The target is the integral membrane protein CcmA, involved in cell shape determination, from Betaproteobacteria, possibly just one domain of it.

Target sequence: MPAERLDAINSRIAEDAVFDGSLSTTEPDLGLRIDGTLHGPVYLGMGGTIHIGPKGVVLDTVIEADHILIEGQVRGTVLARQTLELTGTASLLGDVVYGTLLDVHAGAKLRGRIEYRPLVDEPEGA

Starting antibody Fv, numbered sequentially along each chain: VH: QVQLVQSGAEVRKPGASVKVSCKASGDSPYYYVDSWVRQAPGQGLEWMGSILPVISKPAYAQKFQGRVTITADESTSTAYMELSSLRSEDTAIYYCARHALVDPESWSWGKGTLVTVSS VL: DIQMTQSPSTLSASIGDRVTITCRASEGIHDDLAWYQQKPGKAPKLLIYKASSLKSGAPSRFSGSGSGTDFTLTISSLQPDDFATYYCQQQGPLKHTFGGGTKLEIK

Backbone model:
């Protein structure tokens, strides 16, 4: 995940916070950092970034954005329209879709289905 | 924006199966869900199940588990609902709807398909 | 599955009345609750989403309130076009359980 994209994140669920509900916005280029617990779905519009920090926990839900970086724990469905990155501390239980880039660091734990779905259909078998 | 065209009315005998289709045209959400809701004559709305086609992930109402199968064909933008072991109480209008995962205002409804189960 | 219990099942009222319809979820659903209006032979029409947000174009006499398990739809001054059946719906990403409905009839 490019550092400038992470530096542009402008909203945060704090380490001791529990957010229990849905978050949805079509406003472009928004960023959400999750250091606490998220129990509900998230949709960020075009250019959106979700960054789940090392202590972040996402439970029983669906998250969708262009770019998703996971350092913490996710149980649910992850829909990265473009890039998905799991660091070595990440744990993901569920299904994943990515559009351009999947980067899984050594030590990451992933259990579930992984689906590559390109932004533009590839004419010769992808 | 999205328009949903459902297959035509069906008549079936008890014990048979029926498969209803729902074809979308227009601008769908980037990731969408296709949902199936039925309504028997004089009865309320009853959610049967949904599918997230990108990962072929269905969810079913407990009442229909084991009798309903929801599938999708992304290349034709068409969802299908198949109900087996039909009974007379399955006589209903079957609606499809397409929507974004977390946007209630994105719901677009089909016009419904009448399925009649009679001997 | 989450169960949605809606009351009353039938409500008789006169034009100009204030009408209240309730919905209870079997477990907490926060504000992920929608209200629909349906007339005979038509698909349901969204009125309220996220418990209290009025859909664009819906009449301002409709309002919703509640969170967690207990929700209310209010029609502040009943109009002739409001005689219909009303449904609450739990709105998960894939699961969308409806309440049993409230038929609003002219007295």

All structures and binding effects described here are computed, and none has been measured.

What happens in the first round, when light-chain H30I puts isoleucine into CDR-L1?

Prediction: The variant ranks lower than the starting design. Isoleucine trades a ring that can form hydrogen bonds for a branched hydrocarbon. Neither design settles into a reliable pose on the target, however, so contacts cannot explain the drop. The starting design remains the running best.

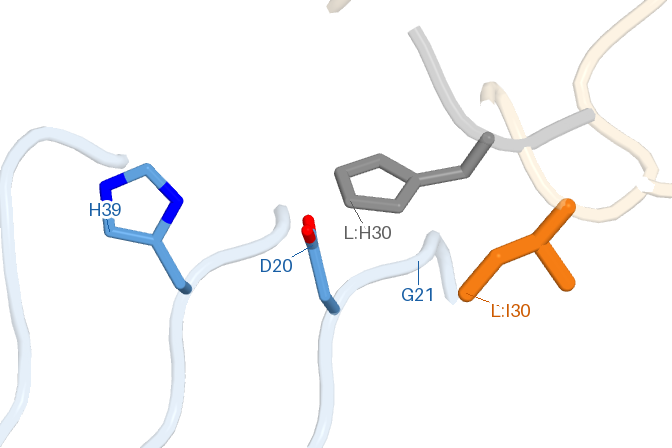
Light-chain H30I is shown with target D20, G21 and H39, the old side chain in gray, the new one in orange and target residues in blue. In every panel, a dashed line is a polar contact in that particular model; the text goes by what most predictions agree on, which may be fewer bonds.

How does the design respond to heavy-chain I55Q, in CDR-H2?

Prediction: It is expected to be a weaker binder. Glutamine places a polar amide where there was a hydrophobic side chain, which may matter, but the pose is uncertain both before and after and no contact can be blamed. Isoleucine stays.

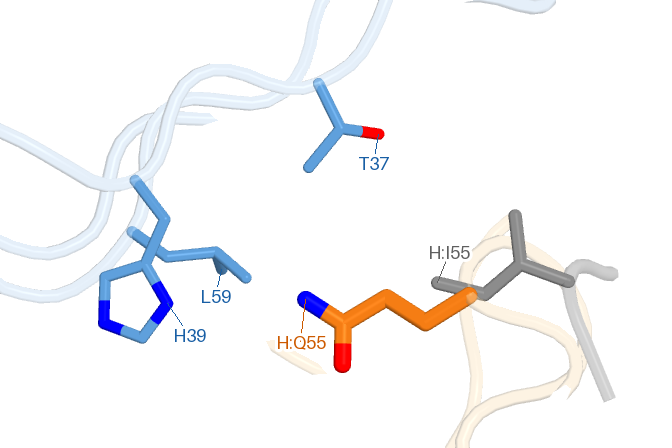
Heavy-chain I55Q is shown with target T37, H39 and L59, with the old binder laid onto the new pose.

What about heavy-chain I55L, which swaps isoleucine for its isomer?

Prediction: This variant ranks higher, and it becomes the running best. Where the starting design has no dependable placement, there is now an interface to read. Heavy-chain L55 rests against target D95 and V97, both on a strand, and a backbone hydrogen bond links it to target R113.

Leucine branches one carbon farther from the backbone than isoleucine does. It may therefore fit this surface more comfortably, or let the loop take the shape that the hydrogen bond needs. The two residues are similarly hydrophobic, which suggests that shape is what counts.

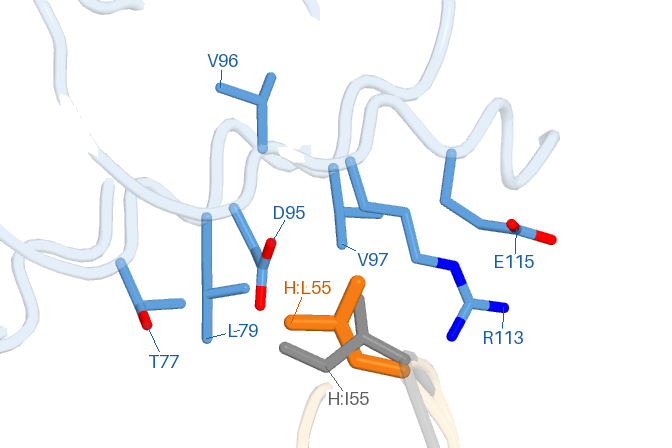
Heavy-chain I55L is shown with target T77, L79, D95, V96, V97, R113 and E115.

With L55 in place, what does heavy-chain Y31F do in CDR-H1?

Prediction: The design is expected to be a much stronger binder. The tyrosine lies against target E64, L79, R81 and V97. Phenylalanine keeps all of these and also reaches target R117. Elsewhere, heavy-chain L55 gains packing against target R113, while heavy-chain L101 loses touch with target L79.

The substitution removes only a hydroxyl group. Target L79 and V97, together with the carbon stretches of the charged side chains around them, offer a ring a hydrophobic seat. A hydroxyl there probably gives up water without finding a good partner, a cost that phenylalanine avoids. Y31F is carried forward.

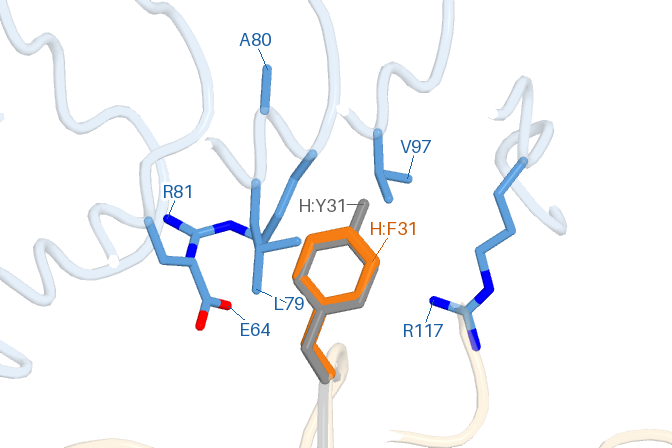
Heavy-chain Y31F is shown with target E64, L79, A80, R81, V97 and R117.

Suppose the same position takes proline, as heavy-chain F31P. What follows?

Prediction: The design ranks far lower. The phenylalanine touches target E64, L79, R81, V97 and R117, whereas the proline variant cannot be placed on the target with confidence. Proline is too short to cover that patch, and it also restricts the backbone and removes its amide hydrogen. Either effect could contribute, and F31 stays.

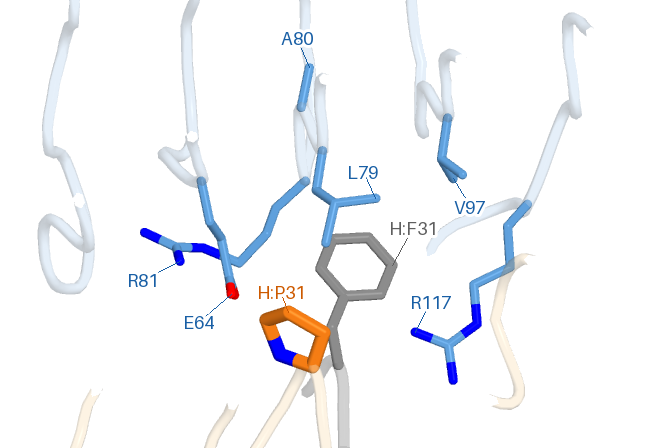
Heavy-chain F31P is shown with target E64, L79, A80, R81, V97 and R117, with the variant laid onto the earlier design's pose.

What is the effect of light-chain P93T, in CDR-L3?

Prediction: A weaker binder is expected. The proline leans on target V62, while threonine makes no lasting contact. Light-chain D32 gains a hydrogen bond to the backbone of target S22, but light-chain H30 loses its hydrogen bond to target D20 and its packing on G21. Heavy-chain F31 also parts from target R117.

Proline's nonpolar ring suits a valine neighbor, and its stiffness may help position the surrounding loops, which would account for changes so far from the substitution. The running best keeps P93.

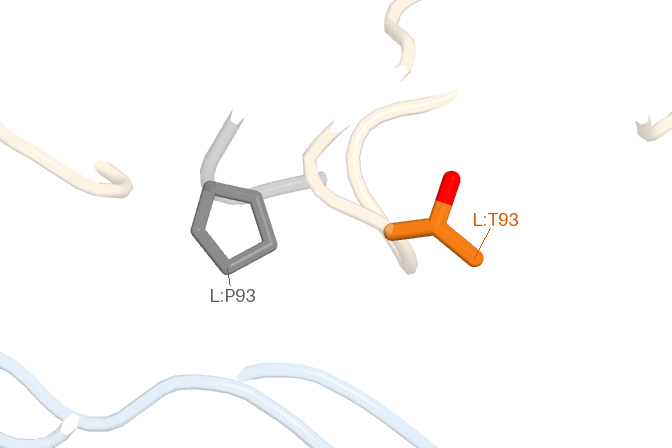
Light-chain P93T is shown with the old binder laid onto the new pose and no target residue near enough to draw.

Where does heavy-chain S56Q, in CDR-H2, leave the design?

Prediction: It ranks about the same. Serine only grazes target R113, and the longer glutamine does no more. This position seems to lie at the rim of the interface, where either polar side chain can face the solvent. With nothing gained, the running best retains serine.

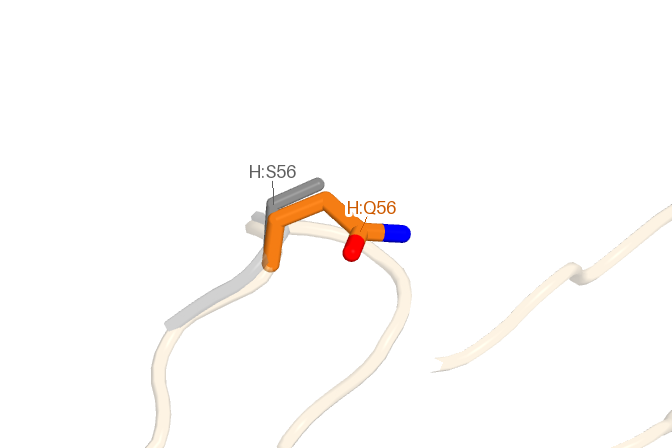
Heavy-chain S56Q is shown with no target residue near enough to draw.

Back in CDR-L1, how does light-chain H30F fare?

Prediction: This variant is expected to be a much weaker binder. In the running best, the histidine hydrogen-bonds to target D20, including its backbone, and nestles against D20 and G21. With phenylalanine, the model no longer finds a trustworthy pose.

Phenylalanine keeps a flat ring but lacks the nitrogens that can partner an aspartate or a backbone carbonyl. Isoleucine, which also ranks lower here, lacks them too, so the likely lesson is that this spot needs hydrogen bonding. H30 stays.

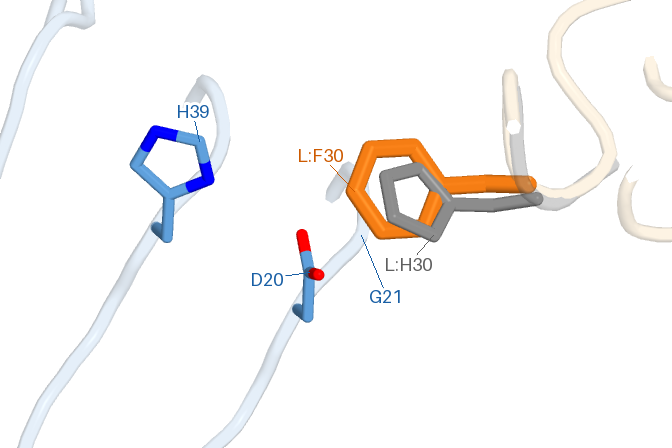
Light-chain H30F is shown with target D20, G21 and H39, with the variant laid onto the earlier design's pose.

What comes of heavy-chain P29K, in CDR-H1?

Prediction: The design ranks far higher. The proline has no consistent contact with the target, while lysine lies along M46 in a target loop. Its neighbors shift as well. Heavy-chain Y30 gains packing on target G45 and M46, giving up target L119 and a backbone hydrogen bond to target R117. Heavy-chain F31 loses target R117 but gains a backbone hydrogen bond to target E64.

Lysine's carbon chain can pair with methionine while its charged tip stays in water. Removing proline may also free CDR-H1 to settle into this new arrangement. P29K joins I55L and Y31F in the running best.

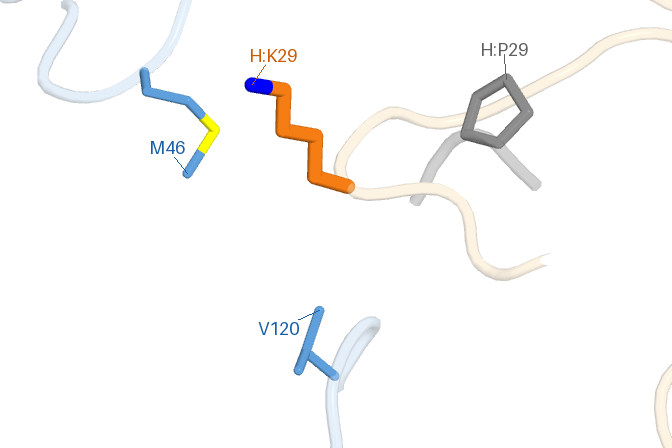
Heavy-chain P29K is shown with target M46 and V120, with the old binder laid onto the new pose.

How does heavy-chain K29R, another positive side chain, compare?

Prediction: It is expected to be a much weaker binder. Arginine does not keep lysine's contact with target M46 or make any stable substitute. Heavy-chain Y30 leaves target G45 and M46 and returns to L119, and heavy-chain F31 loses its backbone hydrogen bond to target E64. Heavy-chain L101 picks up target V62 and L79, evidently without making up the loss.

So neither positive charge nor the absence of proline seems to be enough. Lysine's slender chain may fit beside the methionine in a way that arginine's broad, flat end does not. K29 is retained.

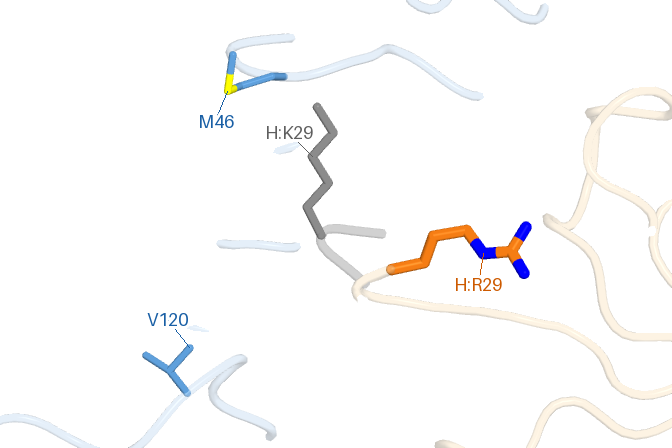
Heavy-chain K29R is shown with target M46 and V120.

One residue along, what happens with heavy-chain Y30L?

Prediction: The variant ranks far below the running best. Tyrosine spans target G45, M46 and R81, whereas leucine keeps only R81 and adds target L119. Three other contacts disappear: heavy-chain K29 with target M46, heavy-chain L52 with target L79, and the backbone hydrogen bond between heavy-chain F31 and target E64. In CDR-H3, heavy-chain L101 gains target V62, and heavy-chain V102 gains packing on target P41 and a backbone hydrogen bond to target S24.

A flat ring can lie close over a glycine, and leucine probably lacks the reach and shape to do so. As with K29R, new CDR-H3 contacts do not appear to repay a disrupted CDR-H1. Y30 stays.

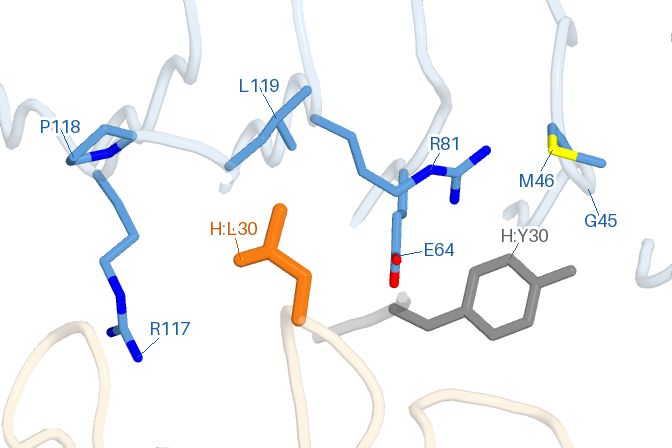
Heavy-chain Y30L is shown with target G45, M46, E64, R81, R117, P118 and L119.

And if the charge at position 29 is reversed, with heavy-chain K29E?

Prediction: A much weaker binder is expected. The lysine that rests on target M46 is gone, and the complex as a whole becomes uncertain. Glutamate has a shorter nonpolar stretch to offer methionine, and its negative charge may be unwelcome on a face that carries acidic residues. Since arginine also ranks far lower, charge is unlikely to be the whole explanation. The running best keeps lysine.

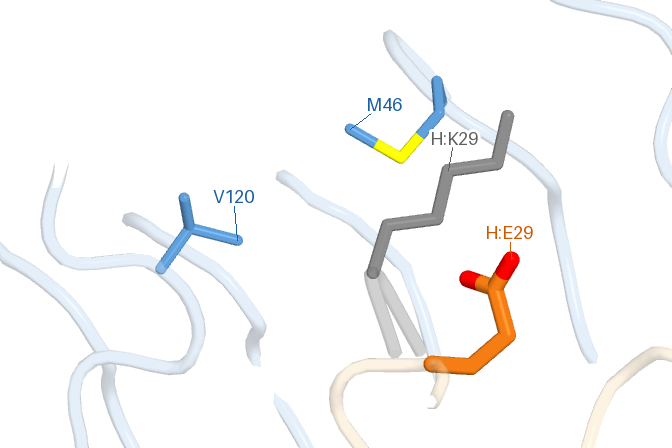
Heavy-chain K29E is shown with target M46 and V120, with the variant laid onto the earlier design's pose.

Turning to CDR-H3, what does heavy-chain D103G change?

Prediction: The design ranks far lower. Aspartate sits against target T26, while glycine only brushes target S24 and T26. Heavy-chain L52 loses target L79, although light-chain H30 gains a hydrogen bond to the backbone of target D20.

One lost side-chain contact hardly explains so large a drop. Glycine may also make CDR-H3 more flexible, raising the cost of holding it in its bound shape. D103 is kept.

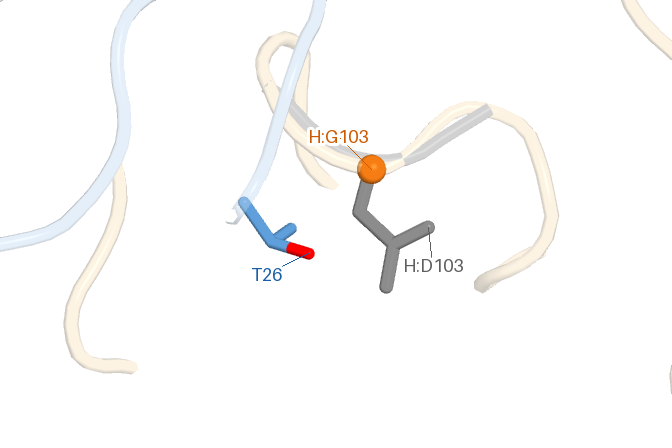
Heavy-chain D103G is shown with target T26.

What about the neighboring substitution, heavy-chain V102Q?

Prediction: This design is expected to be a much weaker binder. Valine fits against target T26, Y43 and E64. Of these, glutamine keeps only Y43, though it adds a backbone-to-backbone hydrogen bond with target T25. Heavy-chain F31 loses its backbone hydrogen bond to target E64.

A compact hydrophobic side chain seems to fill this niche better than a long polar one, and it may help steady target E64 for CDR-H1. The extra hydrogen bond does not appear to compensate, and V102 stays.

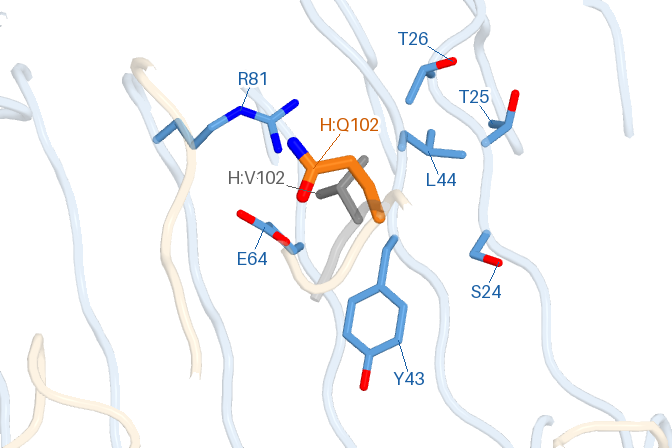
Heavy-chain V102Q is shown with target S24, T25, T26, Y43, L44, E64 and R81.

How does the design fare with heavy-chain L55E, in CDR-H2?

Prediction: It ranks far lower. Leucine here covers target D95, V97 and E115 and has its backbone hydrogen bond to target R113, while the glutamate variant has no well-defined pose. A carboxylate in that place would sit between two acidic residues and against a valine, probably causing repulsion and losing hydrophobic contact. Together with the earlier glutamine and isoleucine results, this points to a nonpolar side chain of the right shape. L55 is retained.

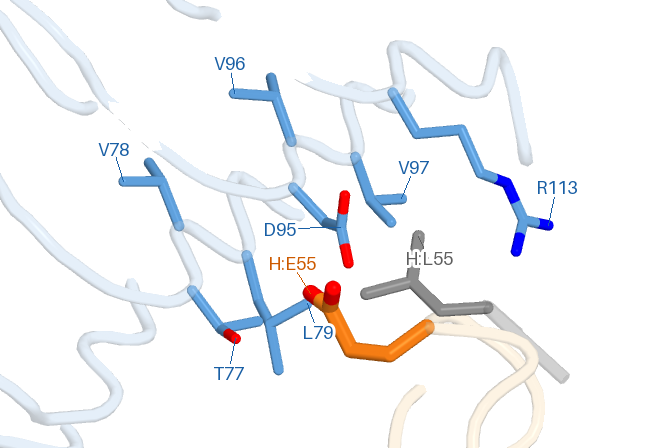
Heavy-chain L55E is shown with target T77, V78, L79, D95, V96, V97 and R113, with the variant laid onto the earlier design's pose.

The best design overall carries heavy-chain P29K+Y31F+I55L with an unchanged light chain. It ranks far higher than the start, and its predicted interface is well defined.

Final sequence: VH: QVQLVQSGAEVRKPGASVKVSCKASGDSKYFYVDSWVRQAPGQGLEWMGSILPVLSKPAYAQKFQGRVTITADESTSTAYMELSSLRSEDTAIYYCARHALVDPESWSWGKGTLVTVSS VL: DIQMTQSPSTLSASIGDRVTITCRASEGIHDDLAWYQQKPGKAPKLLIYKASSLKSGAPSRFSGSGSGTDFTLTISSLQPDDFATYYCQQQGPLKHTFGGGTKLEIK

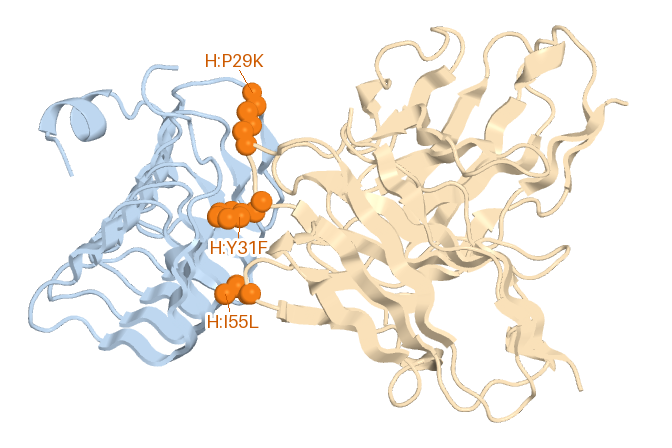
The whole final complex is shown with the target in pale blue, the binder in pale orange and the side chains that differ from the start as orange spheres.

What, then, does this target want from a binder? The predictions favor nonpolar cover over target L79 and V97, from phenylalanine at heavy-chain 31 and leucine at heavy-chain 55. They favor lysine at heavy-chain 29 and tyrosine at heavy-chain 30 against the target loop holding G45 and M46, an arrangement that comes with a backbone hydrogen bond between heavy-chain F31 and target E64. In CDR-H3, they favor compact heavy-chain V102 on target Y43, with heavy-chain D103 beside target T26. The light chain does best with hydrogen-bonding H30 at target D20 and rigid P93 at target V62.

Other modelled contacts go untested, including the salt bridges from heavy-chain K57 to target D95 and from heavy-chain E74 to target R117, and the hydrogen bonds from light-chain D32 and K50 to target S22. Heavy-chain 56 accepts serine or glutamine about equally.

The predictions disfavor polar or acidic side chains at heavy-chain 55, glutamine at heavy-chain 102, glycine at heavy-chain 103, loss of the rings at heavy-chain 30 and 31, and purely nonpolar residues at light-chain 30. They also warn against treating similar residues as interchangeable: on this surface, leucine ranks above isoleucine at heavy-chain 55, phenylalanine far above tyrosine at 31, and lysine far above arginine at 29.